# Design review: an antibody Fv against a Streptomyces Rieske domain-containing protein

The target was a Rieske domain-containing protein from Streptomyces (residues unprefixed): MTHPVDSAVAPSAQVPSVTLKLDDIPERTPHPVTIGRRALLLFRYGDWVYATAARCTHQGVELADGELSGSLLRCPWHGVKFDIRTGARVNQPNCRDLRTFRTEVEDDQVTVYDQAISAPKGATS

The starting Fv (heavy chain H:, light chain L:, each numbered sequentially): VH: EVQLVQSGAEVKKPGESLRISCKGSGYTLTNNHITWVRQMPGKGLEWMGRINLNNLKTNYSPSFQGHVTISADKSISTAYLQWSSLKASDTAMYYCARLDYSGQRLKVYWGQGTLVTVSS VL: DIQMTQSPSSLSASVGDRVTITCRASQSVGFVLNWYQQKPGKAPKLLIYAGDLLESGVPSRFSGSGSGTDFTLTISSLQPEDFATYYCQQILSFRLWTFGQGTKVEIK

The predicted pose of the binder on its target:
Amino acid sequence: MTHPVDSAVAPSAQVPSVTLKLDDIPERTPHPVTIGRRALLLFRYGDWVYATAARCTHQGVELADGELSGSLLRCPWHGVKFDIRTGARVNQPNCRDLRTFRTEVEDDQVTVYDQAISAPKGATS
Amino acid sequence: EVQLVQSGAEVKKPGESLRISCKGSGYTLTNNHITWVRQMPGKGLEWMGRINLNNLKTNYSPSFQGHVTISADKSISTAYLQWSSLKASDTAMYYCARLDYSGQRLKVYWGQGTLVTVSS
Amino acid sequence: DIQMTQSPSSLSASVGDRVTITCRASQSVGFVLNWYQQKPGKAPKLLIYAGDLLESGVPSRFSGSGSGTDFTLTISSLQPEDFATYYCQQILSFRLWTFGQGTKVEIK
């Protein structure tokens, strides 16, 4: 063992992933994808792609038909809102936050990893 | 912790060439796009162009295409801005900046600036 | 190209005042907009990123709001250190950044 084992960023080649063309992702519209059996939603803002779990944490409702307003995705069944940038629930205290996933955009391609990203800053006080 | 350290102030005459530098420090973990921004005396911020340190591809603002060259030496994490023939109108503060792509956050980190004075 | 227009271009205010600066994009940028403070001779300092997220170490009197084409930076109670020039910036494309023209906040 000749180098550090505790990296903040795991090697990408070992994490399950899917690669898409950026232009295949519609602007600001929930876009379903899968990595193996994991269902995710993608959200495109120009060269930026955000990824979340595809099901609401309240009762498992599909979020693909949810309404996106700015960064907030509204669950179609119960109106629970999640910030797609952070996964934070906005208006339902009984839900867990929505899981978010790492993406990389290089040139015209997007790689989506089955890898949770760091918790965002901006906690309320 | 990410820092961008730029080369020192320059005093030049019209027609001279110049290359200024922007060195990143303290990391190698994420993709890096280094951009250059001009600020003329008393004026606003103007985006000049960028370089991707991974593949060395460049993009220029139409206003700066053909007027400057952006390059890099990725072995030392350094980007460059270069003029082949300076004009008095090139007198400005020049900033480099880095887009932090990690976590899909829109954070931008700035160098301290390099003042370039071009006078006859 | 996405044009960014700030309003006002300058304003005079007193310590304790609520200050509001607006930024309008010529087309929607979603939430992909940053706000900066700049003091003479210094690099721009990131205040707000992604429309409304507060940068670490920035006082909570600064806040951002809006999405799409209309964005607002608010300083709830102006402090002596807040006299500076403020810029909005969109980075929807990694290949083209656009800044607003700036808003100078001066002491009354």

All structures and effects on binding were computational predictions, and none was measured.

## Variant 1

H:Gly103Asn, H:Leu106Glu and L:Gly51Ala were together expected to enhance affinity, and this variant became the parent. In CDR-H3, H:Gly103 had only grazed Ile117. The asparagine lay against Tyr50, Arg102 and Thr103 and hydrogen-bonded to Phe101 and Thr103, while nearby H:Tyr101 gained a backbone bond to Val105.

An amide can both donate and accept hydrogen bonds, which probably suited the exposed backbone here. H:Glu106 kept the leucine's contact with Trp48 and L:Ala51 made no lasting contact, so the asparagine was the likeliest contributor, though it was not tested alone.

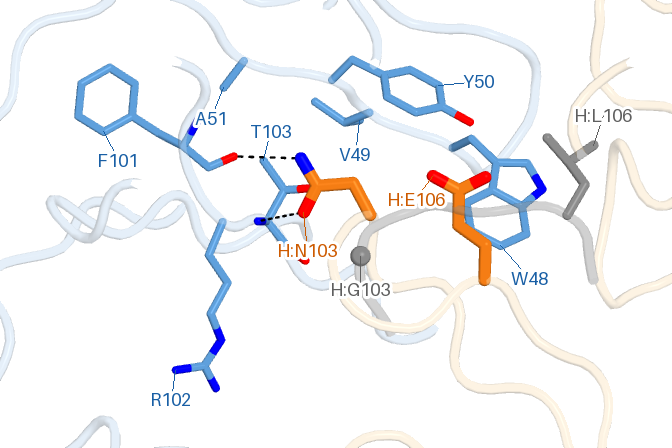
H:Gly103Asn and H:Leu106Glu beside Trp48, Tyr50 and Thr103, with old side chains gray, new ones orange and target residues blue. Throughout, dashed lines are the polar contacts of just the one model drawn; the description keeps to bonds found in a majority of the models.

## Variant 2

H:Tyr27Gly, H:Asn103Trp and L:Gly30Trp were predicted to be harmful, and the parent stayed. H:Trp103 rested on Ile117 without the asparagine's hydrogen bonds, and its neighbors lost their bonds to Thr103 and Val105. L:Trp30 made fuller contact with Arg28 and Tyr45, apparently too little to compensate.

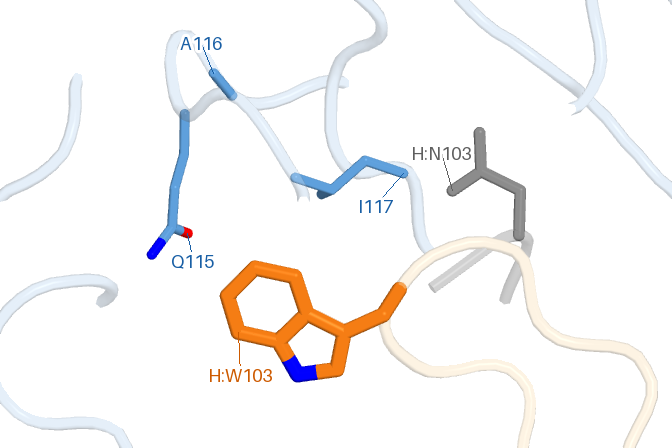
H:Asn103Trp near Ile117, with the old binder laid onto the new pose.

## Variant 3

The predicted effect of L:Leu92Ile, L:Ser93Thr and L:Arg95Asn in CDR-L3 was negative, so they were dropped. The isoleucine preserved the leucine's contacts, but the threonine touched Asp47 without the serine's hydrogen bond. The H:Arg50 salt bridge to Asp107 and the H:Tyr101 bond to Val105 also disappeared, suggesting that the disturbance reached the heavy chain.

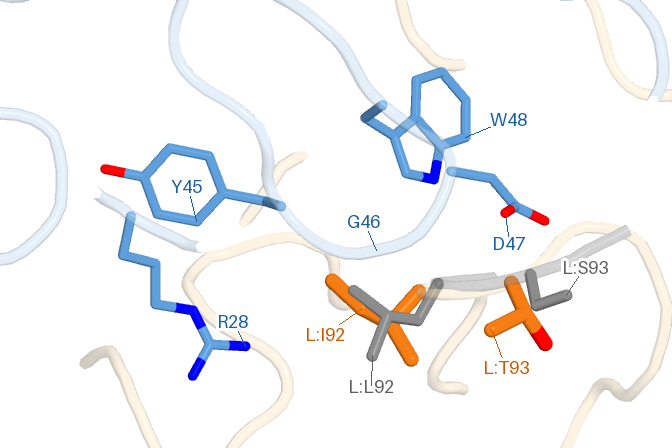
L:Leu92Ile and L:Ser93Thr beside Tyr45, Gly46 and Asp47.

## Variant 4

With L:Leu53Phe, L:Ile91Val and L:Leu92Pro, the Fv was expected to be a much weaker binder and was set aside. L:Phe53 met Thr86 and Pro120 in place of Arg85 and Ala123. L:Val91 retained Trp48, but L:Pro92 no longer covered Tyr45 and Gly46. These losses, along with broken CDR-H3 bonds to Thr103 and Val105, may have caused the drop.

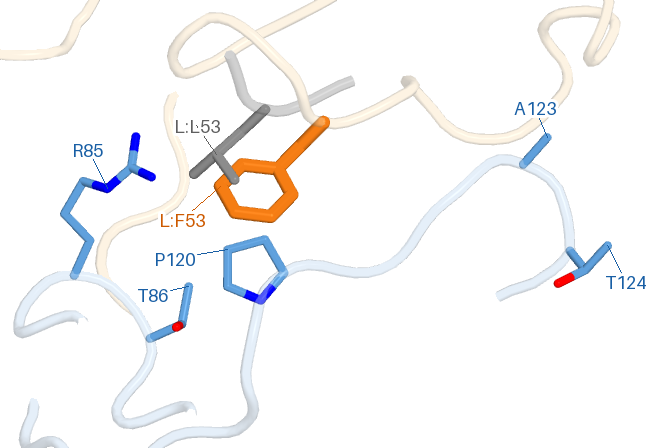
L:Leu53Phe among Arg85, Thr86 and Pro120.

## Variant 5

L:Phe31Trp, L:Val32Ile and L:Leu92Ile were expected to reduce affinity and were not kept. Like the phenylalanine, L:Trp31 occupied the patch formed by Tyr45, Tyr50, Gly70, Ser71, Ile84 and Arg85, and it added a hydrogen bond to Tyr50. Both isoleucines preserved existing contacts. CDR-H3 nevertheless lost bonds to Thr103 and Val105, perhaps because extra bulk in CDR-L1 altered its fit.

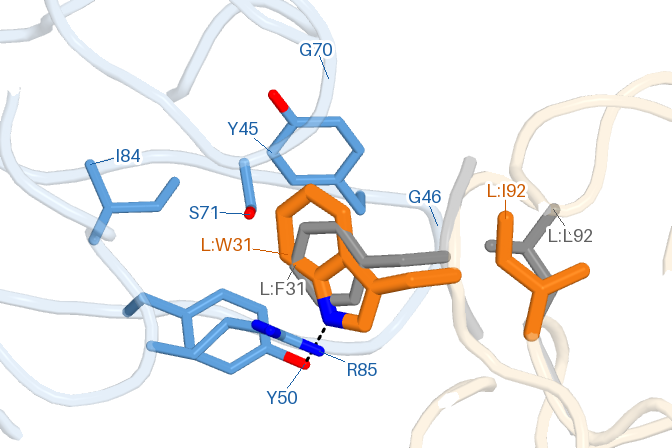
L:Phe31Trp and L:Leu92Ile with Tyr45, Tyr50, Ile84 and Arg85.

## Variant 6

H:Gln104Asn, H:Arg105Lys and L:Ile91Pro were predicted to be helpful and were carried into the new parent. The shorter H:Asn104 still reached Arg102 and Ile117, and neither basic residue at H:105 held a steady contact. L:Pro91 gave up side-chain contact with Trp48 but kept its backbone hydrogen bond there. H:Glu106 gained a bond to Tyr50, but rejected variants had also formed it, so the contacts did not clearly explain the gain.

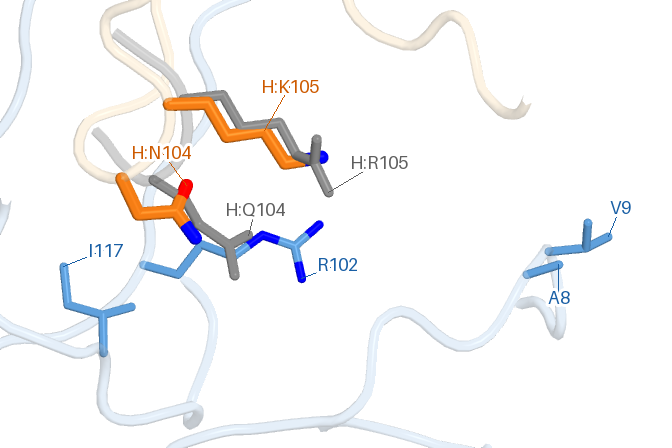
H:Gln104Asn and H:Arg105Lys near Arg102 and Ile117.

## Variant 7

For H:Asn31Asp, H:Tyr101Arg and L:Val29Glu, the predicted effect was strongly negative, and the parent stood. The variant could not be placed reliably on the target, leaving its contacts unknown. In the parent, H:Asn31 and H:Tyr101 both bonded to the Val105 backbone, and the tyrosine lay against Asp47 and Trp48. New charges may have been poorly tolerated there.

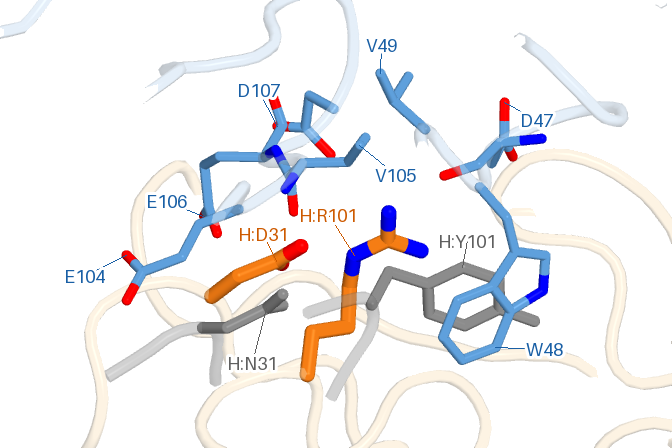
H:Tyr101Arg and H:Asn31Asp near Trp48 and Val105, with the variant laid onto the parent's pose.

## Variant 8

L:Gly30Gln, L:Tyr49Glu and L:Leu92Arg were predicted to be harmless but no better, so the parent remained. L:Arg92 exchanged contact with Tyr45 and Gly46 for a salt bridge to Glu27, while L:Gln30 settled against Arg28 and Tyr45. Framework residue L:49 lost its bond to the Lys121 backbone, and H:Glu106 left Trp48 and Tyr50. Gains and losses seemingly cancelled.

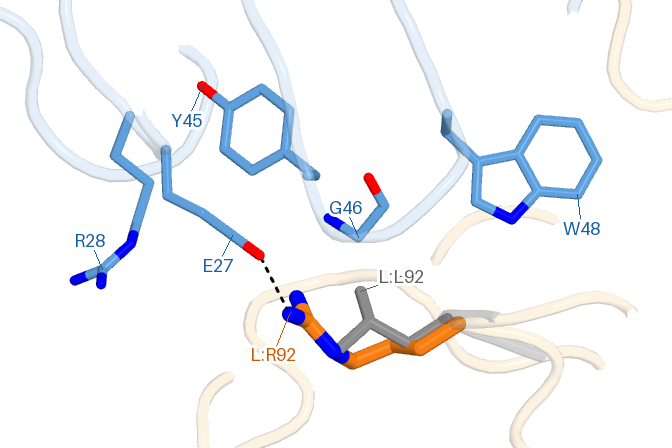
L:Leu92Arg beside Glu27, Tyr45 and Gly46.

## Variant 9

H:Tyr101Phe, L:Gly30Ser and L:Arg95Leu were expected to reduce affinity sharply and were discarded. Neutral leucine could not replace the salt bridges from L:Arg95 to Asp47 and Asp108. H:Phe101 kept only Trp48, and neighboring residues lost bonds to the Phe101 and Thr103 backbone. Weakening two loops at once plausibly accounted for the size of the effect.

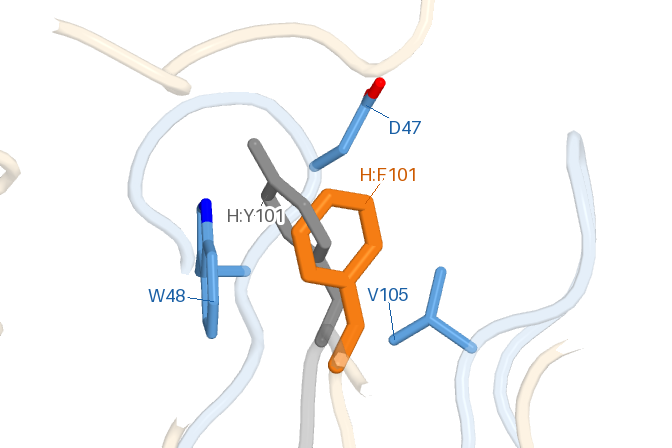
H:Tyr101Phe with Asp47, Trp48 and Val105.

## Variant 10

The variant carrying H:Asp100Tyr, H:Tyr101Leu and L:Tyr49Asp was expected to be a weaker binder and was not adopted. H:Leu101 touched Trp48 but lost Asp47 and the Val105 bond, and the short L:Asp49 no longer bonded to Lys121. New hydrogen bonds elsewhere, to Glu104 and Glu106 of the target, apparently did not make up the difference.

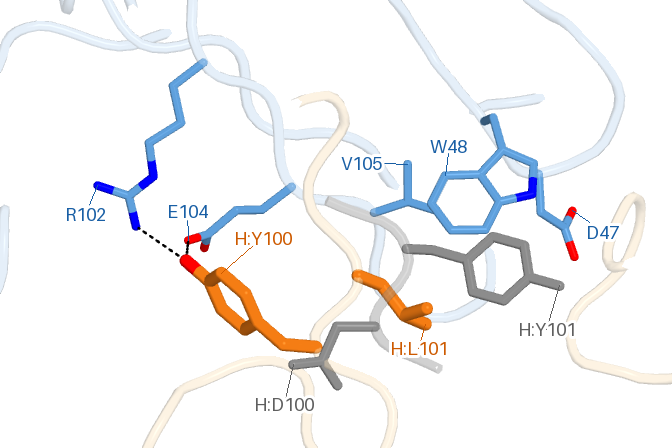
H:Tyr101Leu and H:Asp100Tyr near Trp48, Glu104 and Val105.

## Variant 11

H:Asn55Ser, H:Tyr101Phe and L:Phe94Leu had a negative predicted effect, leaving the parent in place. All three positions kept their partners, and this time H:Phe101 held the Val105 bond. The cost may have been indirect, since H:Asn103 lost its backbone pairing with Thr103 and L:Ser93 its bond to Asp47.

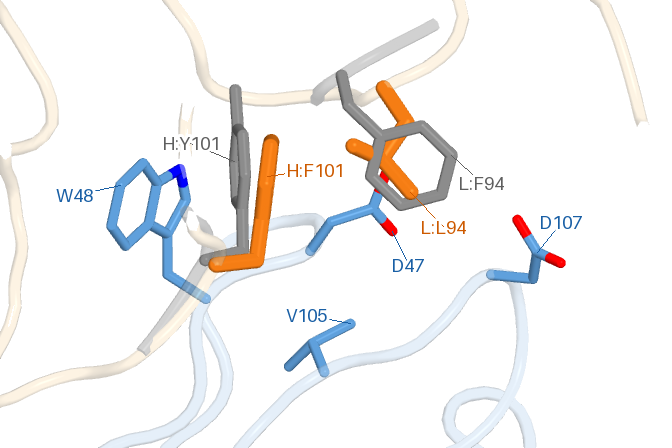
H:Tyr101Phe and L:Phe94Leu beside Asp47, Trp48, Val105 and Asp107.

## Variant 12

L:Gly30Pro, L:Tyr49Phe and L:Pro91Arg were predicted to be very harmful and were rejected. L:Pro30 met Arg28 and Tyr45, and L:Arg91 lay along Trp48, while L:Phe49, lacking a hydroxyl, lost Lys121. The Fv shifted on the target and CDR-H3 lost bonds to Thr103 and Val105, which probably outweighed the added contact.

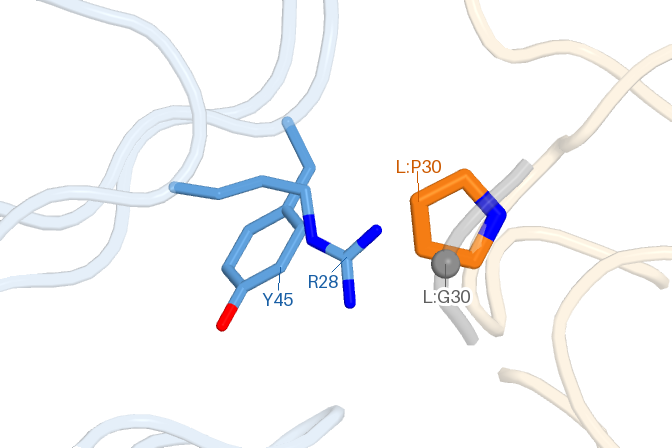
L:Gly30Pro next to Arg28 and Tyr45.

## Variant 13

H:Tyr101Asn, H:Asn103Pro and L:Leu92Ser were expected to reduce affinity greatly, and the parent was retained. Proline has neither a side-chain amide nor a backbone NH, and at H:103 it kept only contact with Tyr50. H:Asn101 lost Asp47 and Val105, and L:Ser92 merely brushed the target. The Fv changed position, consistent with several anchors loosening together.

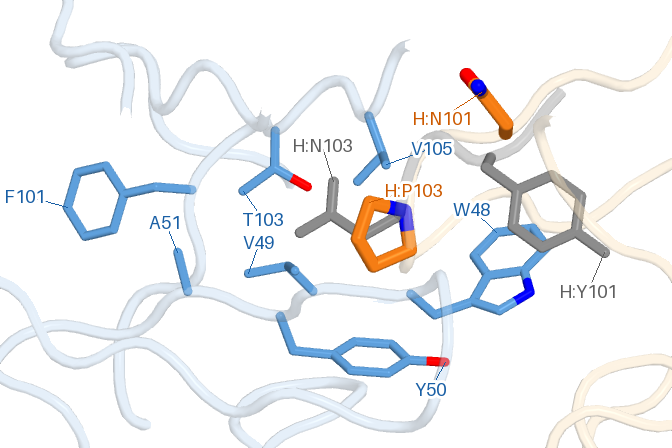
H:Asn103Pro and H:Tyr101Asn near Trp48, Tyr50, Thr103 and Val105.

## Variant 14

Combining H:Asn31Met, H:Tyr101Met and L:Ser56Trp was predicted to be harmful, so none was kept. H:Met101 preserved the tyrosine's contacts, and L:Trp56 scarcely reached the target. H:Met31 lost the asparagine's bond to Val105 and H:Ser102 its bond to Thr103, again suggesting that polar contacts along this strand mattered.

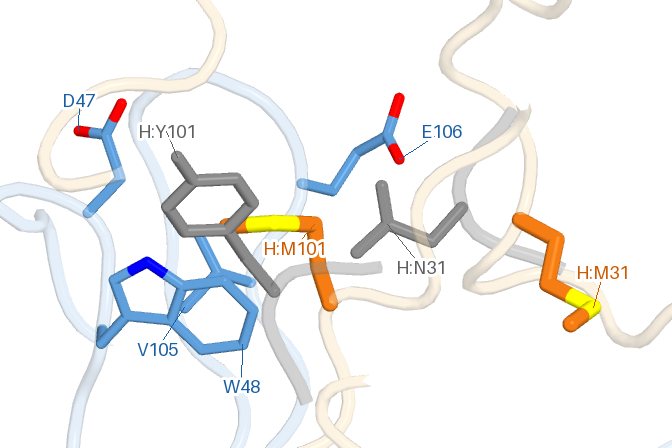
H:Tyr101Met and H:Asn31Met with Asp47, Trp48 and Val105.

## Variant 15

The predicted effect of H:Asn104Tyr, L:Leu92Ile and L:Arg95Lys was about neutral, and the parent was unchanged. The tyrosine and isoleucine kept their predecessors' partners. L:Lys95 only grazed Asp47 and formed neither of the arginine's salt bridges, so those bridges appeared dispensable in this combination.

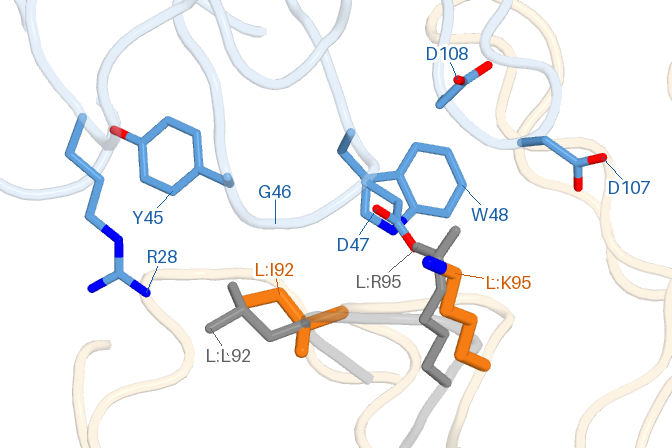
L:Leu92Ile and L:Arg95Lys near Tyr45, Asp47 and Asp108.

## The best design and what the predictions favored

Variant 6 was the best overall, carrying H:Gly103Asn, H:Gln104Asn, H:Arg105Lys, H:Leu106Glu, L:Gly51Ala and L:Ile91Pro: VH: EVQLVQSGAEVKKPGESLRISCKGSGYTLTNNHITWVRQMPGKGLEWMGRINLNNLKTNYSPSFQGHVTISADKSISTAYLQWSSLKASDTAMYYCARLDYSNNKEKVYWGQGTLVTVSS VL: DIQMTQSPSSLSASVGDRVTITCRASQSVGFVLNWYQQKPGKAPKLLIYAADLLESGVPSRFSGSGSGTDFTLTISSLQPEDFATYYCQQPLSFRLWTFGQGTKVEIK

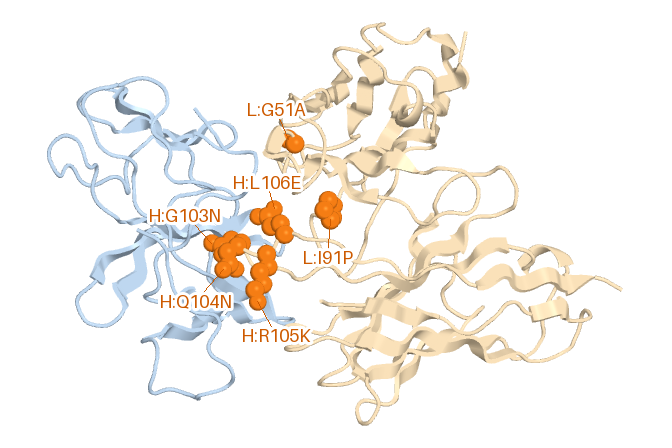
The final complex, with the target pale blue, the binder pale orange and side chains that differ from the start as orange spheres.

The predictions favored a CDR-H3 hydrogen-bonded along the target backbone from Phe101 to Val105, with asparagine at H:103, serine at H:102 and tyrosine at H:101, supported by H:Asn31. Every variant replacing H:Tyr101 or H:Asn103 fared worse, although each also carried other substitutions.

The favored design surrounded Trp48 with H:Leu99, H:Tyr101, H:Glu106 and L:Val32, and placed the aromatic L:Phe31 against Tyr45, Tyr50 and Ile84. Polar partners met the target's charges: L:Ser93 and L:Arg95 at Asp47, H:Arg50 at Asp107, and L:Asp52 at Arg85.

H:104 and L:92 appeared more tolerant, accepting tyrosine at the former and isoleucine or arginine at the latter in neutral variants. Proline and serine at L:92 appeared only in much poorer designs. Above all, the predictions disfavored added bulk or new contacts that came at the expense of the CDR-H3 bonds to Thr103 and Val105.